Nanobody swaps around an exposed tryptophan on a DUF1801 domain protein

The most distinctive feature of this site is a tryptophan held between two lysines, a broad aromatic surface with positive charge on either side. It belongs to a DUF1801 domain-containing protein from Dethiobacter alkaliphilus, and the binder is a nanobody of 121 residues. Nothing here was measured in a laboratory: the structures and the changes in binding are all computed predictions. Residues are numbered sequentially along each chain, not by an antibody scheme.

Target sequence: MSKFETIDEYTQALDGWKLEAARKLDQLVLEVAPEAQRVMKWKQPTYEDHGLLCYFVAFKNHINFGFFRGTEIEDPNGLLEGSGDKMRHVKIKSTDDINDALKQLIAFALELNRNNNS
Starting nanobody: QVQLQESGGGLVQAGGSLRLSCAASGRPVEDYYVGWYRQAPGKERELVATIDILGTTTYADSVRGRFTIARDNAKNTVYLQMNSLNPEDTAVYYCNARSPIPIYGEPNDYWGQGTQVTVSS

Backbone model:
Amino acid sequence: MSKFETIDEYTQALDGWKLEAARKLDQLVLEVAPEAQRVMKWKQPTYEDHGLLCYFVAFKNHINFGFFRGTEIEDPNGLLEGSGDKMRHVKIKSTDDINDALKQLIAFALELNRNNNS
Amino acid sequence: QVQLQESGGGLVQAGGSLRLSCAASGRPVEDYYVGWYRQAPGKERELVATIDILGTTTYADSVRGRFTIARDNAKNTVYLQMNSLNPEDTAVYYCNARSPIPIYGEPNDYWGQGTQVTVSS
Repeated sequence: MSKFETIDEYTQALDGWKLEAARKLDQLVLEVAPEAQRVMKWKQPTYEDHGLLCYFVAFKNHINFGFFRGTEIEDPNGLLEGSGDKMRHVKIKSTDDINDALKQLIAFALELNRNNNS
Repeated sequence: QVQLQESGGGLVQAGGSLRLSCAASGRPVEDYYVGWYRQAPGKERELVATIDILGTTTYADSVRGRFTIARDNAKNTVYLQMNSLNPEDTAVYYCNARSPIPIYGEPNDYWGQGTQVTVSS
């Protein structure tokens, strides 16, 4: 249904806590990966830095913040969920879930991309 | 929306080679899990080879070592190089593109119309 061409447009269409959460997620990604390309793919906010890095998608009661190489990153706090072949996500239920533990996962994903181009 | 157009099929003698092309339009093909399938008359469609959004490839046992799937993002095209062809490879070959993440309001899968490959002995 989305006709958004940019992450900013997607984010502005959200309301309530999800609007605030999406803004914090975008800021957190750019804090870790300031040169990440911000694009819309699969009608979802997607970030690229030396390859596909992460994405997020809003649902009725939560946001999934996903990692394309989720099976390959270290998960010391047990945040990653999902049963896909390689992709995993963190379920964001409030802005409190956007924290240093999530930031650490983004950093692991970036390190993986920058140390490895496959 | 994505449209897929296969080409490169034809008649070839056993031992020969063909390269199939799956040209995509509408969206970048690199954003899809792309597979080549084939179907011989009276048989079920079977998976032949895949390439995912990270570039990882897989092959059916029956074609491993003979077929190679490759993606050319600049041409928005996925290829299937088929070497050492034998009559058992005779089939209609189909290209499939599947989104790794569901897109609201769109089909999850897109198929081409198919291209005939006939291998004579």

The tryptophan is Trp42, between Lys41 and Lys43. Around it lie the target's Leu52, Tyr55, Phe68 and Met87, with Lys86 and Asp85 at one edge. In the starting model, the binder's Asp31 (CDR1) forms a salt bridge with Lys41 and a backbone hydrogen bond to Trp42. In CDR2, Ile53 lies against Trp42, Leu52 and Phe68, while Asp52 pairs with Lys86. In CDR3, Pro100, Ile101 and Ile103 all touch Trp42, and Glu106 pairs with Lys43. Each step below swaps residues in the running best, which at first is this starting design.

Step 1 makes two swaps, threonine 58 to lysine in CDR2 and tyrosine 104 to proline in CDR3. Computed binding goes up, and both swaps are carried forward. Thr58 had no steady contact, whereas Lys58 forms a salt bridge with the target's Asp85. Tyr104 had rested on Met1 and made a backbone hydrogen bond to Lys43; Pro104 has only marginal contact with Lys43 and Gln44. The new charge pair probably helps, though the two swaps are not separated.

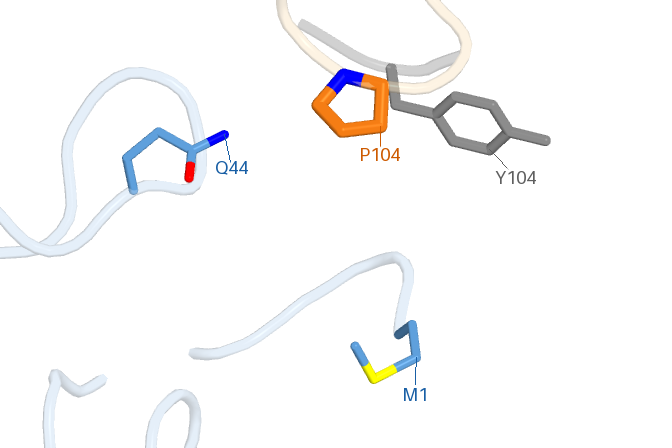
Close-up of tyrosine 104 to proline, with the old side chain in gray, the new one in orange and the target's Met1 and Gln44 in blue. These views use one predicted model apiece and draw its polar contacts as dashes; the description keeps to bonds found in a majority of the models.

Step 2 swaps valine 29 to isoleucine in CDR1 and isoleucine 103 to threonine in CDR3. Predicted affinity decreases sharply, and the running best stands. Val29 had no steady contact, while Ile103 lay against Trp42 and Lys43. The model finds no dependable placement for the variant, so its contacts cannot explain the drop. Threonine does offer less greasy surface than isoleucine, which may matter beside a tryptophan.

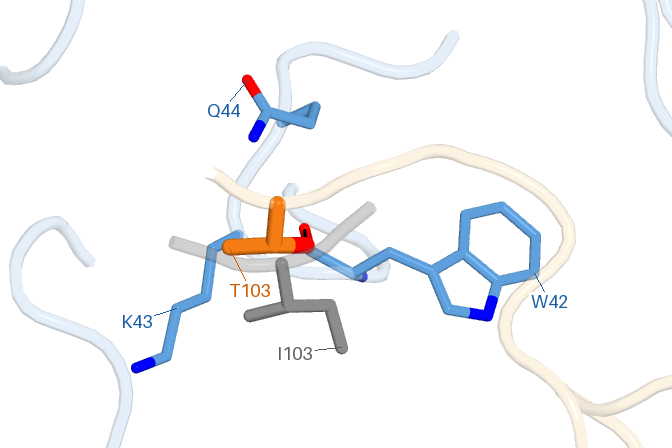
Close-up of isoleucine 103 to threonine, with the target's Trp42, Lys43 and Gln44.

Step 3 pairs isoleucine 53 to valine in CDR2 with isoleucine 103 to threonine. Again computed binding goes down by a large margin, and neither swap is kept. Ile53 had covered Trp42, Leu52 and Phe68. Both replacements have less hydrophobic surface, a possible reason for the loss, but the predicted pose is too uncertain to show which contacts fail.

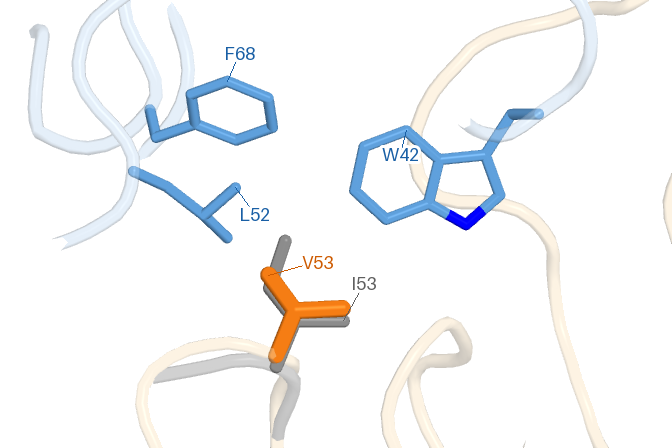
Close-up of isoleucine 53 to valine, with the target's Trp42, Leu52 and Phe68.

Step 4 repeats those two swaps, isoleucine 53 to valine and isoleucine 103 to threonine, and adds serine 99 to alanine in CDR3. Predicted affinity decreases, though less steeply than in step 3, and the running best is unchanged. This time the pose is readable. Val53 keeps Leu52 but loses Trp42 and Phe68. Ala99 now rests on Trp42, which Ser99 had only grazed, and Thr103 hydrogen-bonds through its side chain to the backbone of Trp42 while still touching Lys43. Ile101 gains Phe68. The shorter reach of valine plausibly costs more than these gains return.

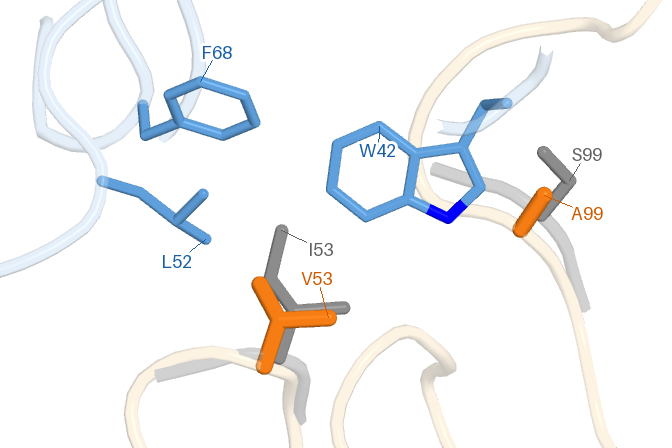
Close-up of isoleucine 53 to valine and serine 99 to alanine, with the target's Trp42, Leu52 and Phe68.

Step 5 tries aspartate 52 to glutamine in CDR2 with serine 99 to tyrosine and proline 100 to leucine in CDR3. The result is a large fall in computed binding, and all three are dropped. Asp52 had a salt bridge with Lys86, despite sitting near the like-charged Asp85, and Pro100 touched Trp42 and Met87. Glutamine is uncharged and cannot keep that salt bridge, one likely contributor among three changes. The variant's own pose is unreliable.

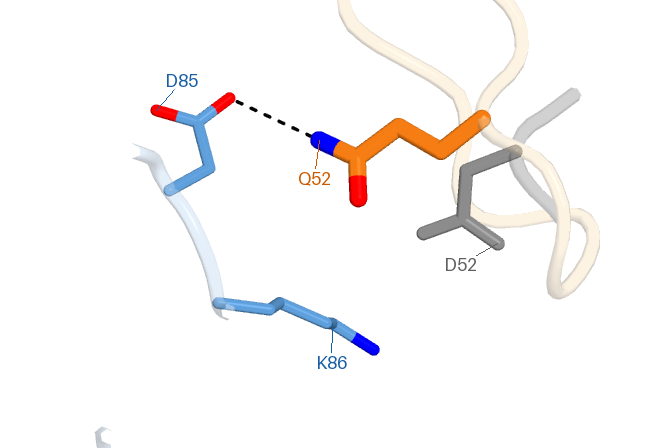
Close-up of aspartate 52 to glutamine, with the target's Asp85 and Lys86.

Step 6 combines tyrosine 33 to phenylalanine in CDR1 with proline 100 to valine. Predicted affinity decreases greatly, so the running best remains. Tyr33 had only a glancing contact with Met87, whereas Pro100 lay on both Trp42 and Met87. No trustworthy arrangement emerges for the new pair, and the earlier contacts alone do not explain so large a loss.

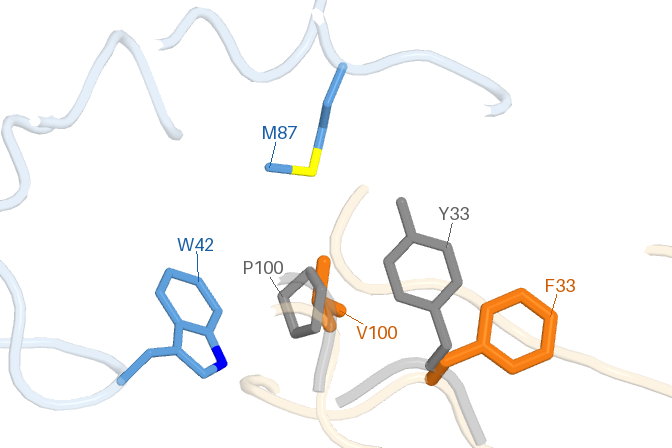
Close-up of proline 100 to valine and tyrosine 33 to phenylalanine, with the target's Trp42 and Met87.

Step 7 brings together glutamate 30 to arginine in CDR1, serine 99 to alanine and isoleucine 103 to threonine. Computed binding goes up, and all three join the running best. Thr103 holds the same Trp42 and Lys43 contacts as Ile103, and Ala99 still only grazes Trp42. Glu30 had touched nothing steadily; Arg30 comes near Lys41, a like charge, while Arg27 moves away from Lys43. These contacts do not account for the gain.

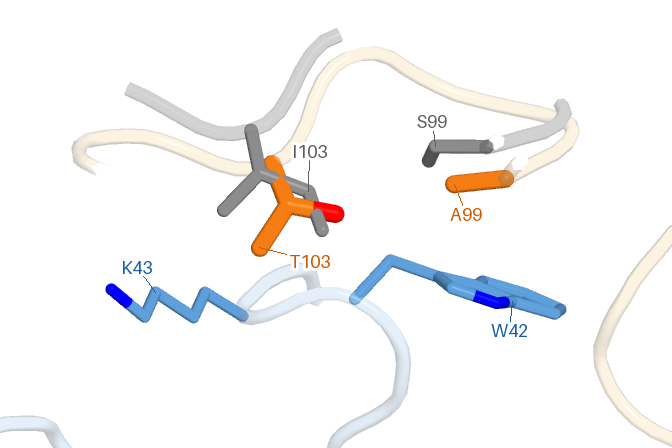
Close-up of isoleucine 103 to threonine and serine 99 to alanine, with the target's Trp42 and Lys43.

Step 8 swaps tyrosine 32 to isoleucine in CDR1 and isoleucine 101 to leucine in CDR3. Predicted affinity decreases by a wide margin, and the running best holds. Tyr32 had brushed Trp42; Ile32 has no steady contact. Leu101 keeps Tyr55 and Met87 and gains Gln44, but loses Trp42, and Thr103 lets go of Trp42 too. Pro102 adds a backbone hydrogen bond to Gln44. Thinner cover over the tryptophan is the likeliest reason for the fall.

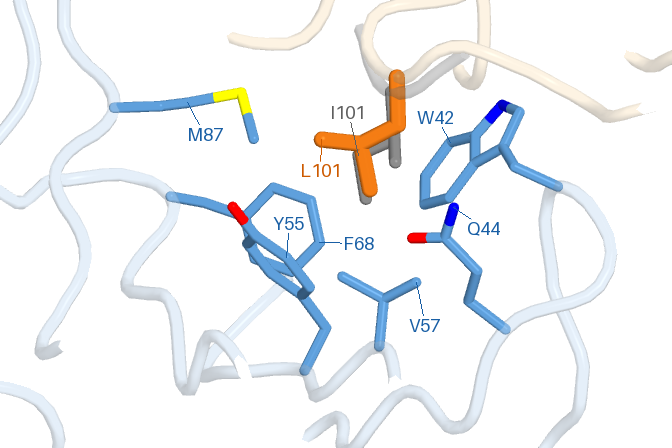
Close-up of isoleucine 101 to leucine, with the target's Trp42, Gln44, Tyr55, Val57, Phe68 and Met87.

Step 9 changes two CDR3 neighbors, threonine 103 to phenylalanine and proline 104 to tyrosine. Computed binding goes down steeply, and neither is retained. Thr103 had touched Trp42 and Lys43, and Pro104, by now settled against Lys43, gave it a backbone hydrogen bond. Two large aromatic rings may be too bulky here, but the variant's pose is not clear enough to confirm it.

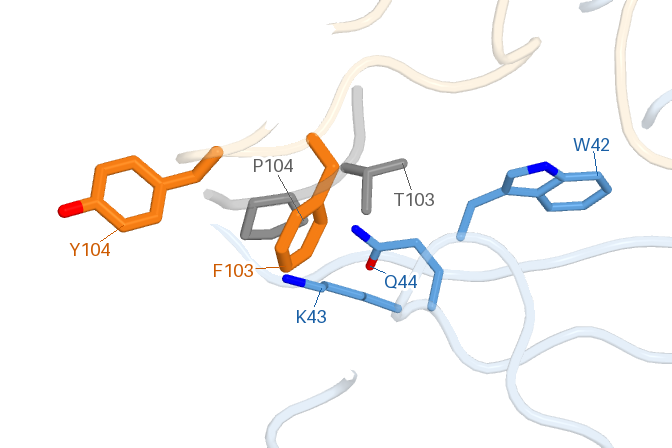
Close-up of threonine 103 to phenylalanine and proline 104 to tyrosine, with the target's Trp42, Lys43 and Gln44.

Step 10 tests aspartate 31 to alanine in CDR1 alongside proline 104 to glutamine. A large decrease in predicted affinity follows, and the running best is kept. Asp31 had touched Lys41 and Trp42, with its salt bridge to the former and backbone hydrogen bond to the latter. Alanine has no charge to offer Lys41, a probable part of the loss, although the change at 104 is not separated from it.

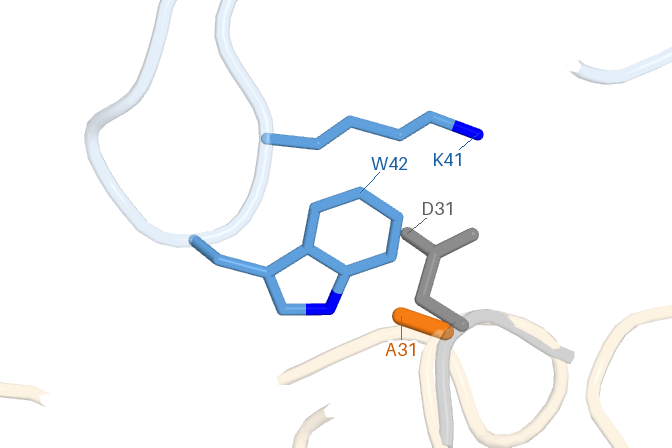
Close-up of aspartate 31 to alanine, laid onto the earlier design's pose, with the target's Lys41 and Trp42.

Step 11 places isoleucine 53 to tyrosine and leucine 54 to tyrosine in CDR2, together with proline 100 to valine. Computed binding goes down heavily, and the running best does not change. Ile53 had lain on Leu52 and Phe68, Leu54 on Arg69, and Pro100 on Trp42 and Met87. The tyrosines are larger and more polar than the residues they replace, which may not suit this patch, but no reliable pose shows where they go.

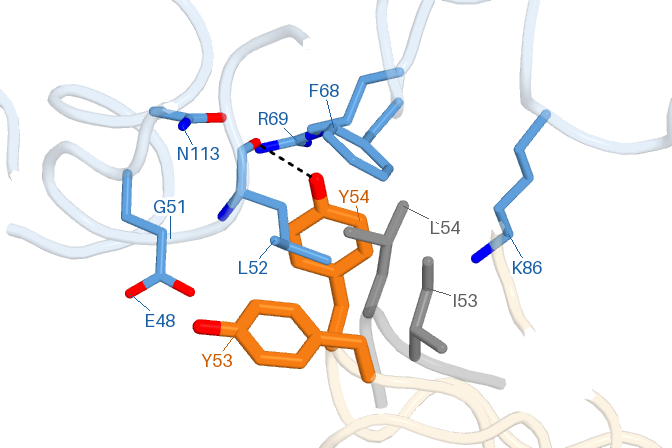
Close-up of leucine 54 to tyrosine and isoleucine 53 to tyrosine, with the target's Glu48, Gly51, Leu52, Phe68, Arg69, Lys86 and Asn113.

Step 12 joins aspartate 31 to valine, isoleucine 53 to threonine and threonine 56 to aspartate, the last also in CDR2. Predicted affinity decreases strongly, and all three are set aside. Asp31 had its usual hold on Lys41 and Trp42, Ile53 covered Leu52 and Phe68, and Thr56 hydrogen-bonded to Lys86. Valine cannot form the salt bridge with Lys41, a likely cost, but the shares of the three swaps stay unknown.

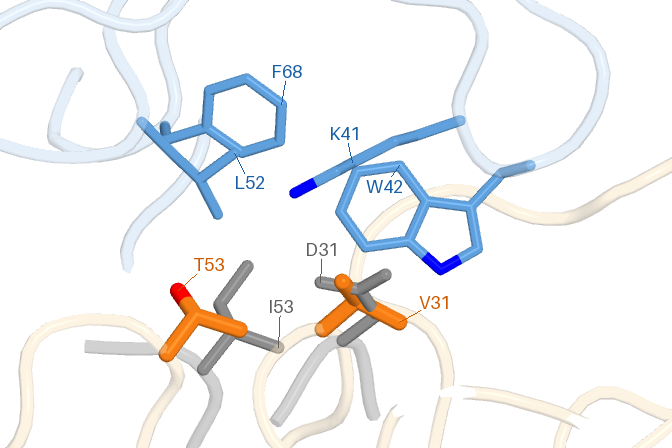
Close-up of aspartate 31 to valine and isoleucine 53 to threonine, with the target's Lys41, Trp42, Leu52 and Phe68.

Step 13 introduces aspartate 31 to tryptophan, alanine 99 to methionine and proline 104 to tyrosine. Once more computed binding goes down by a large amount, and the running best stays. Besides the contacts of Asp31, the design had a light touch from Ala99 on Trp42 and the backbone hydrogen bond from Pro104 to Lys43. All three newcomers are bigger, so crowding is possible, though the model commits to no pose.

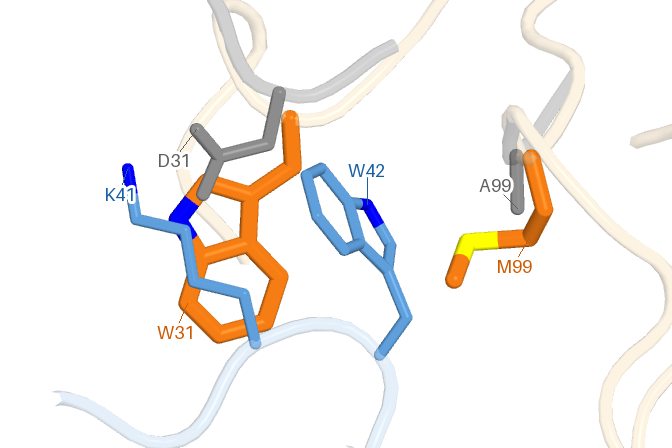
Close-up of aspartate 31 to tryptophan and alanine 99 to methionine, laid onto the earlier design's pose, with the target's Lys41 and Trp42.

Step 14 swaps aspartate 31 to glutamate, isoleucine 101 to phenylalanine and threonine 103 to phenylalanine. Predicted affinity decreases, less severely than in step 13, and nothing is carried forward. Glu31 keeps the backbone hydrogen bond to Trp42 but loses the salt bridge with Lys41. Phe101 reaches more widely, adding Gln44 and Phe68, and Phe103 retains Trp42 and Lys43. Ile53 gains Trp42 and Leu54 gains Leu52, yet Pro100 leaves Met87 and Pro104 leaves Lys43. The lost polar links plausibly outweigh the added hydrophobic contact.

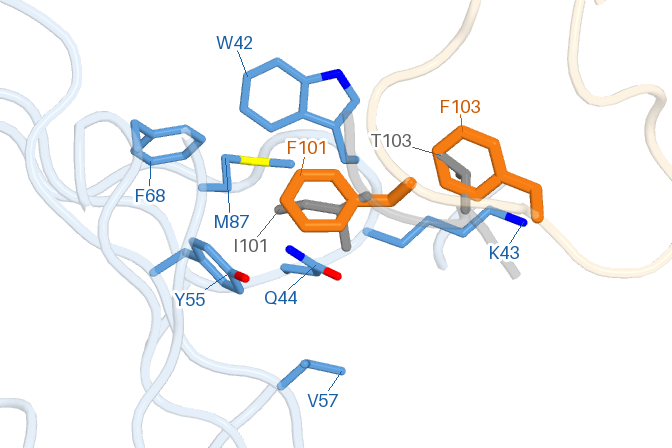
Close-up of isoleucine 101 to phenylalanine and threonine 103 to phenylalanine, with the target's Trp42, Lys43, Gln44, Tyr55, Val57, Phe68 and Met87.

Step 15 pairs aspartate 31 to glutamine with proline 100 to isoleucine. Computed binding goes down sharply, leaving the running best in place. Glutamine is polar but uncharged, so it cannot replace the salt bridge to Lys41, a probable factor. Pro100 had also been touching Trp42 and Met87, and the uncertain pose does not reveal what isoleucine does there.

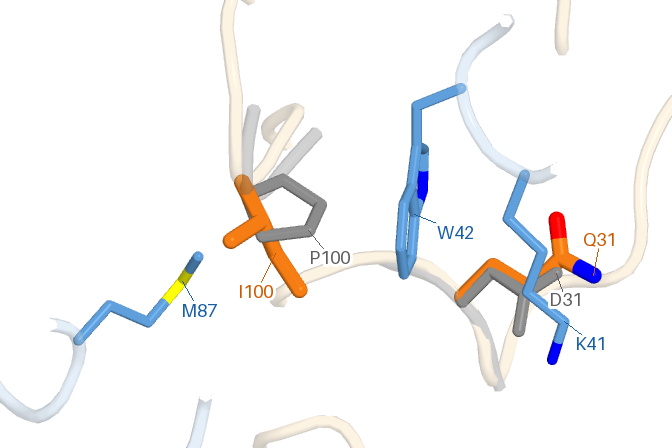
Close-up of aspartate 31 to glutamine and proline 100 to isoleucine, laid onto the earlier design's pose, with the target's Lys41, Trp42 and Met87.

Step 16 swaps tyrosine 33 to lysine and isoleucine 53 to valine. Predicted affinity increases, and both become part of the running best. Lys33 has no steady contact, where Tyr33 had grazed Met87. Val53 keeps Leu52 but gives up Phe68, which Leu54 picks up instead. Glu106 loses its salt bridge with Lys43. On balance the listed contacts do not explain the improvement.

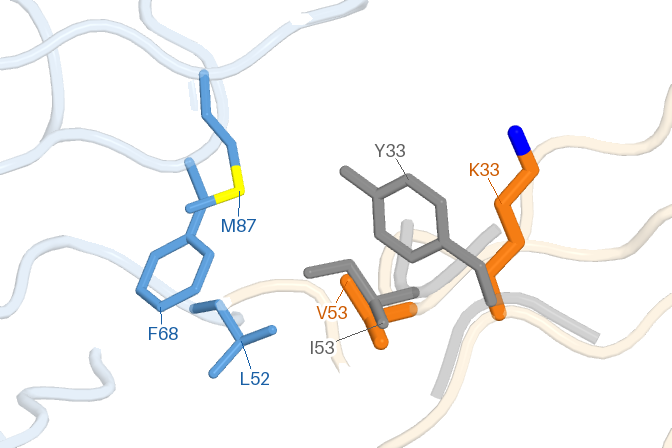
Close-up of isoleucine 53 to valine and tyrosine 33 to lysine, with the target's Leu52, Phe68 and Met87.

Step 17 alters proline 100 to tyrosine and isoleucine 101 to leucine. Computed binding goes down by a large margin, and the running best is retained. Pro100 had lain on Trp42 and Met87, and Ile101 on Trp42, Tyr55, Phe68 and Met87. Both swaps disturb the center of the hydrophobic contact, which may be why the model no longer gives a dependable pose.

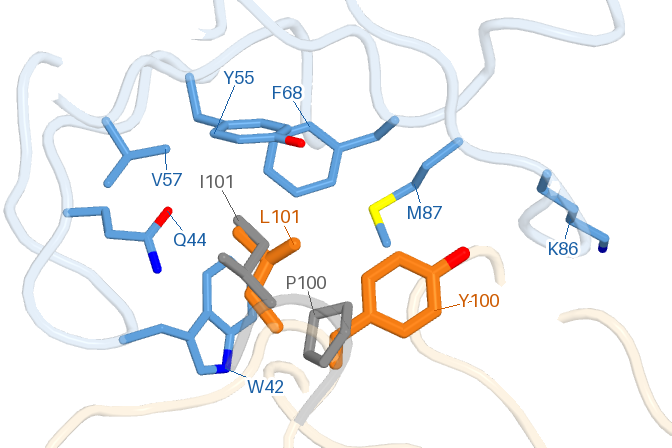
Close-up of isoleucine 101 to leucine and proline 100 to tyrosine, with the target's Trp42, Gln44, Tyr55, Val57, Phe68, Lys86 and Met87.

Step 18 applies aspartate 31 to phenylalanine and isoleucine 101 to valine. Predicted affinity decreases greatly, and neither swap is adopted. Phenylalanine removes the charge that paired with Lys41, and valine is slightly smaller than the isoleucine that spanned Trp42, Tyr55, Phe68 and Met87. The first loss is probably important, but the pose is unreliable and the two effects cannot be divided.

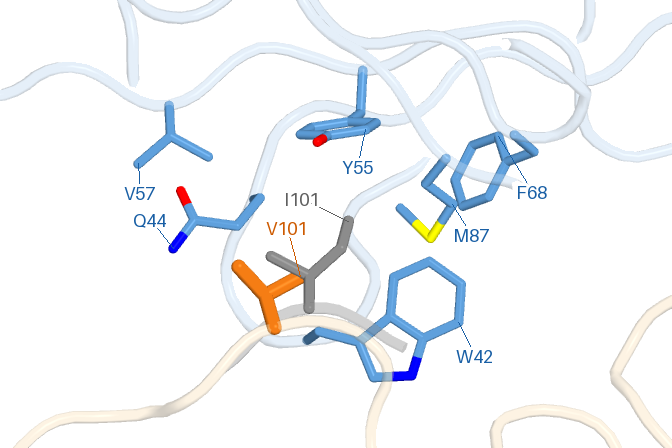
Close-up of isoleucine 101 to valine, laid onto the earlier design's pose, with the target's Trp42, Gln44, Tyr55, Val57, Phe68 and Met87.

The overall best is therefore the design from step 16. It differs from the start by arginine 30, lysine 33, valine 53, lysine 58, alanine 99, threonine 103 and proline 104, and its computed binding is far above that of the starting design.

Final nanobody: QVQLQESGGGLVQAGGSLRLSCAASGRPVRDYKVGWYRQAPGKERELVATIDVLGTTKYADSVRGRFTIARDNAKNTVYLQMNSLNPEDTAVYYCNARAPIPTPGEPNDYWGQGTQVTVSS

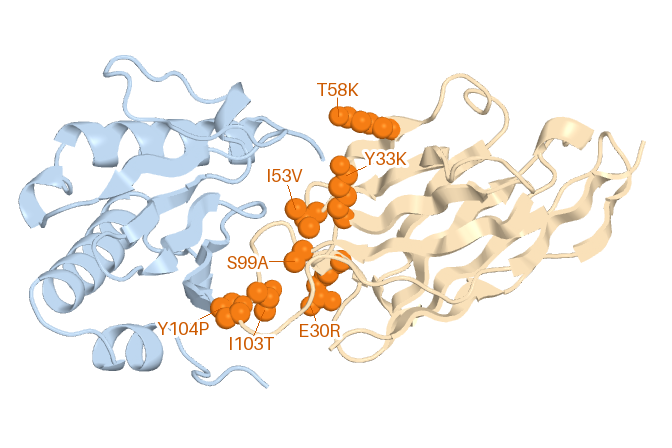
The whole final complex, with the target in pale blue, the binder in pale orange and the side chains that differ from the start as orange spheres.

What this target wants, as far as the predictions go, is a compact hydrophobic center with well-placed charges around it. They favor aspartate at 31, which pairs with Lys41 and holds the backbone of Trp42: alanine, valine, tryptophan, glutamate, glutamine and phenylalanine all appear only in weaker combinations. They also favor proline at 100 and isoleucine at 101, against Trp42 and Met87; even closely related hydrophobic replacements at these positions accompany losses. At the rim, Asp52 facing Lys86 and Lys58 facing Asp85 supply opposite charges, and Thr56 adds a hydrogen bond to Lys86.

Other positions call for more caution. Small alanine at 99, threonine at 103 and proline at 104 belong to the best design, while larger residues at 99, phenylalanine at 103, and tyrosine or glutamine returned to 104 occur in losing sets. Valine at 53 and threonine at 103 each appear in both losing and winning combinations, so their value seems to depend on their surroundings. Arginine 30 and lysine 33 came in with gains that their contacts do not explain. Because every step changed at least two residues, no single swap is proven decisive. The safest reading is to avoid removing the acidic group at 31, avoid bulk where CDR3 meets Trp42 and Lys43, and keep the Pro100 and Ile101 pair intact.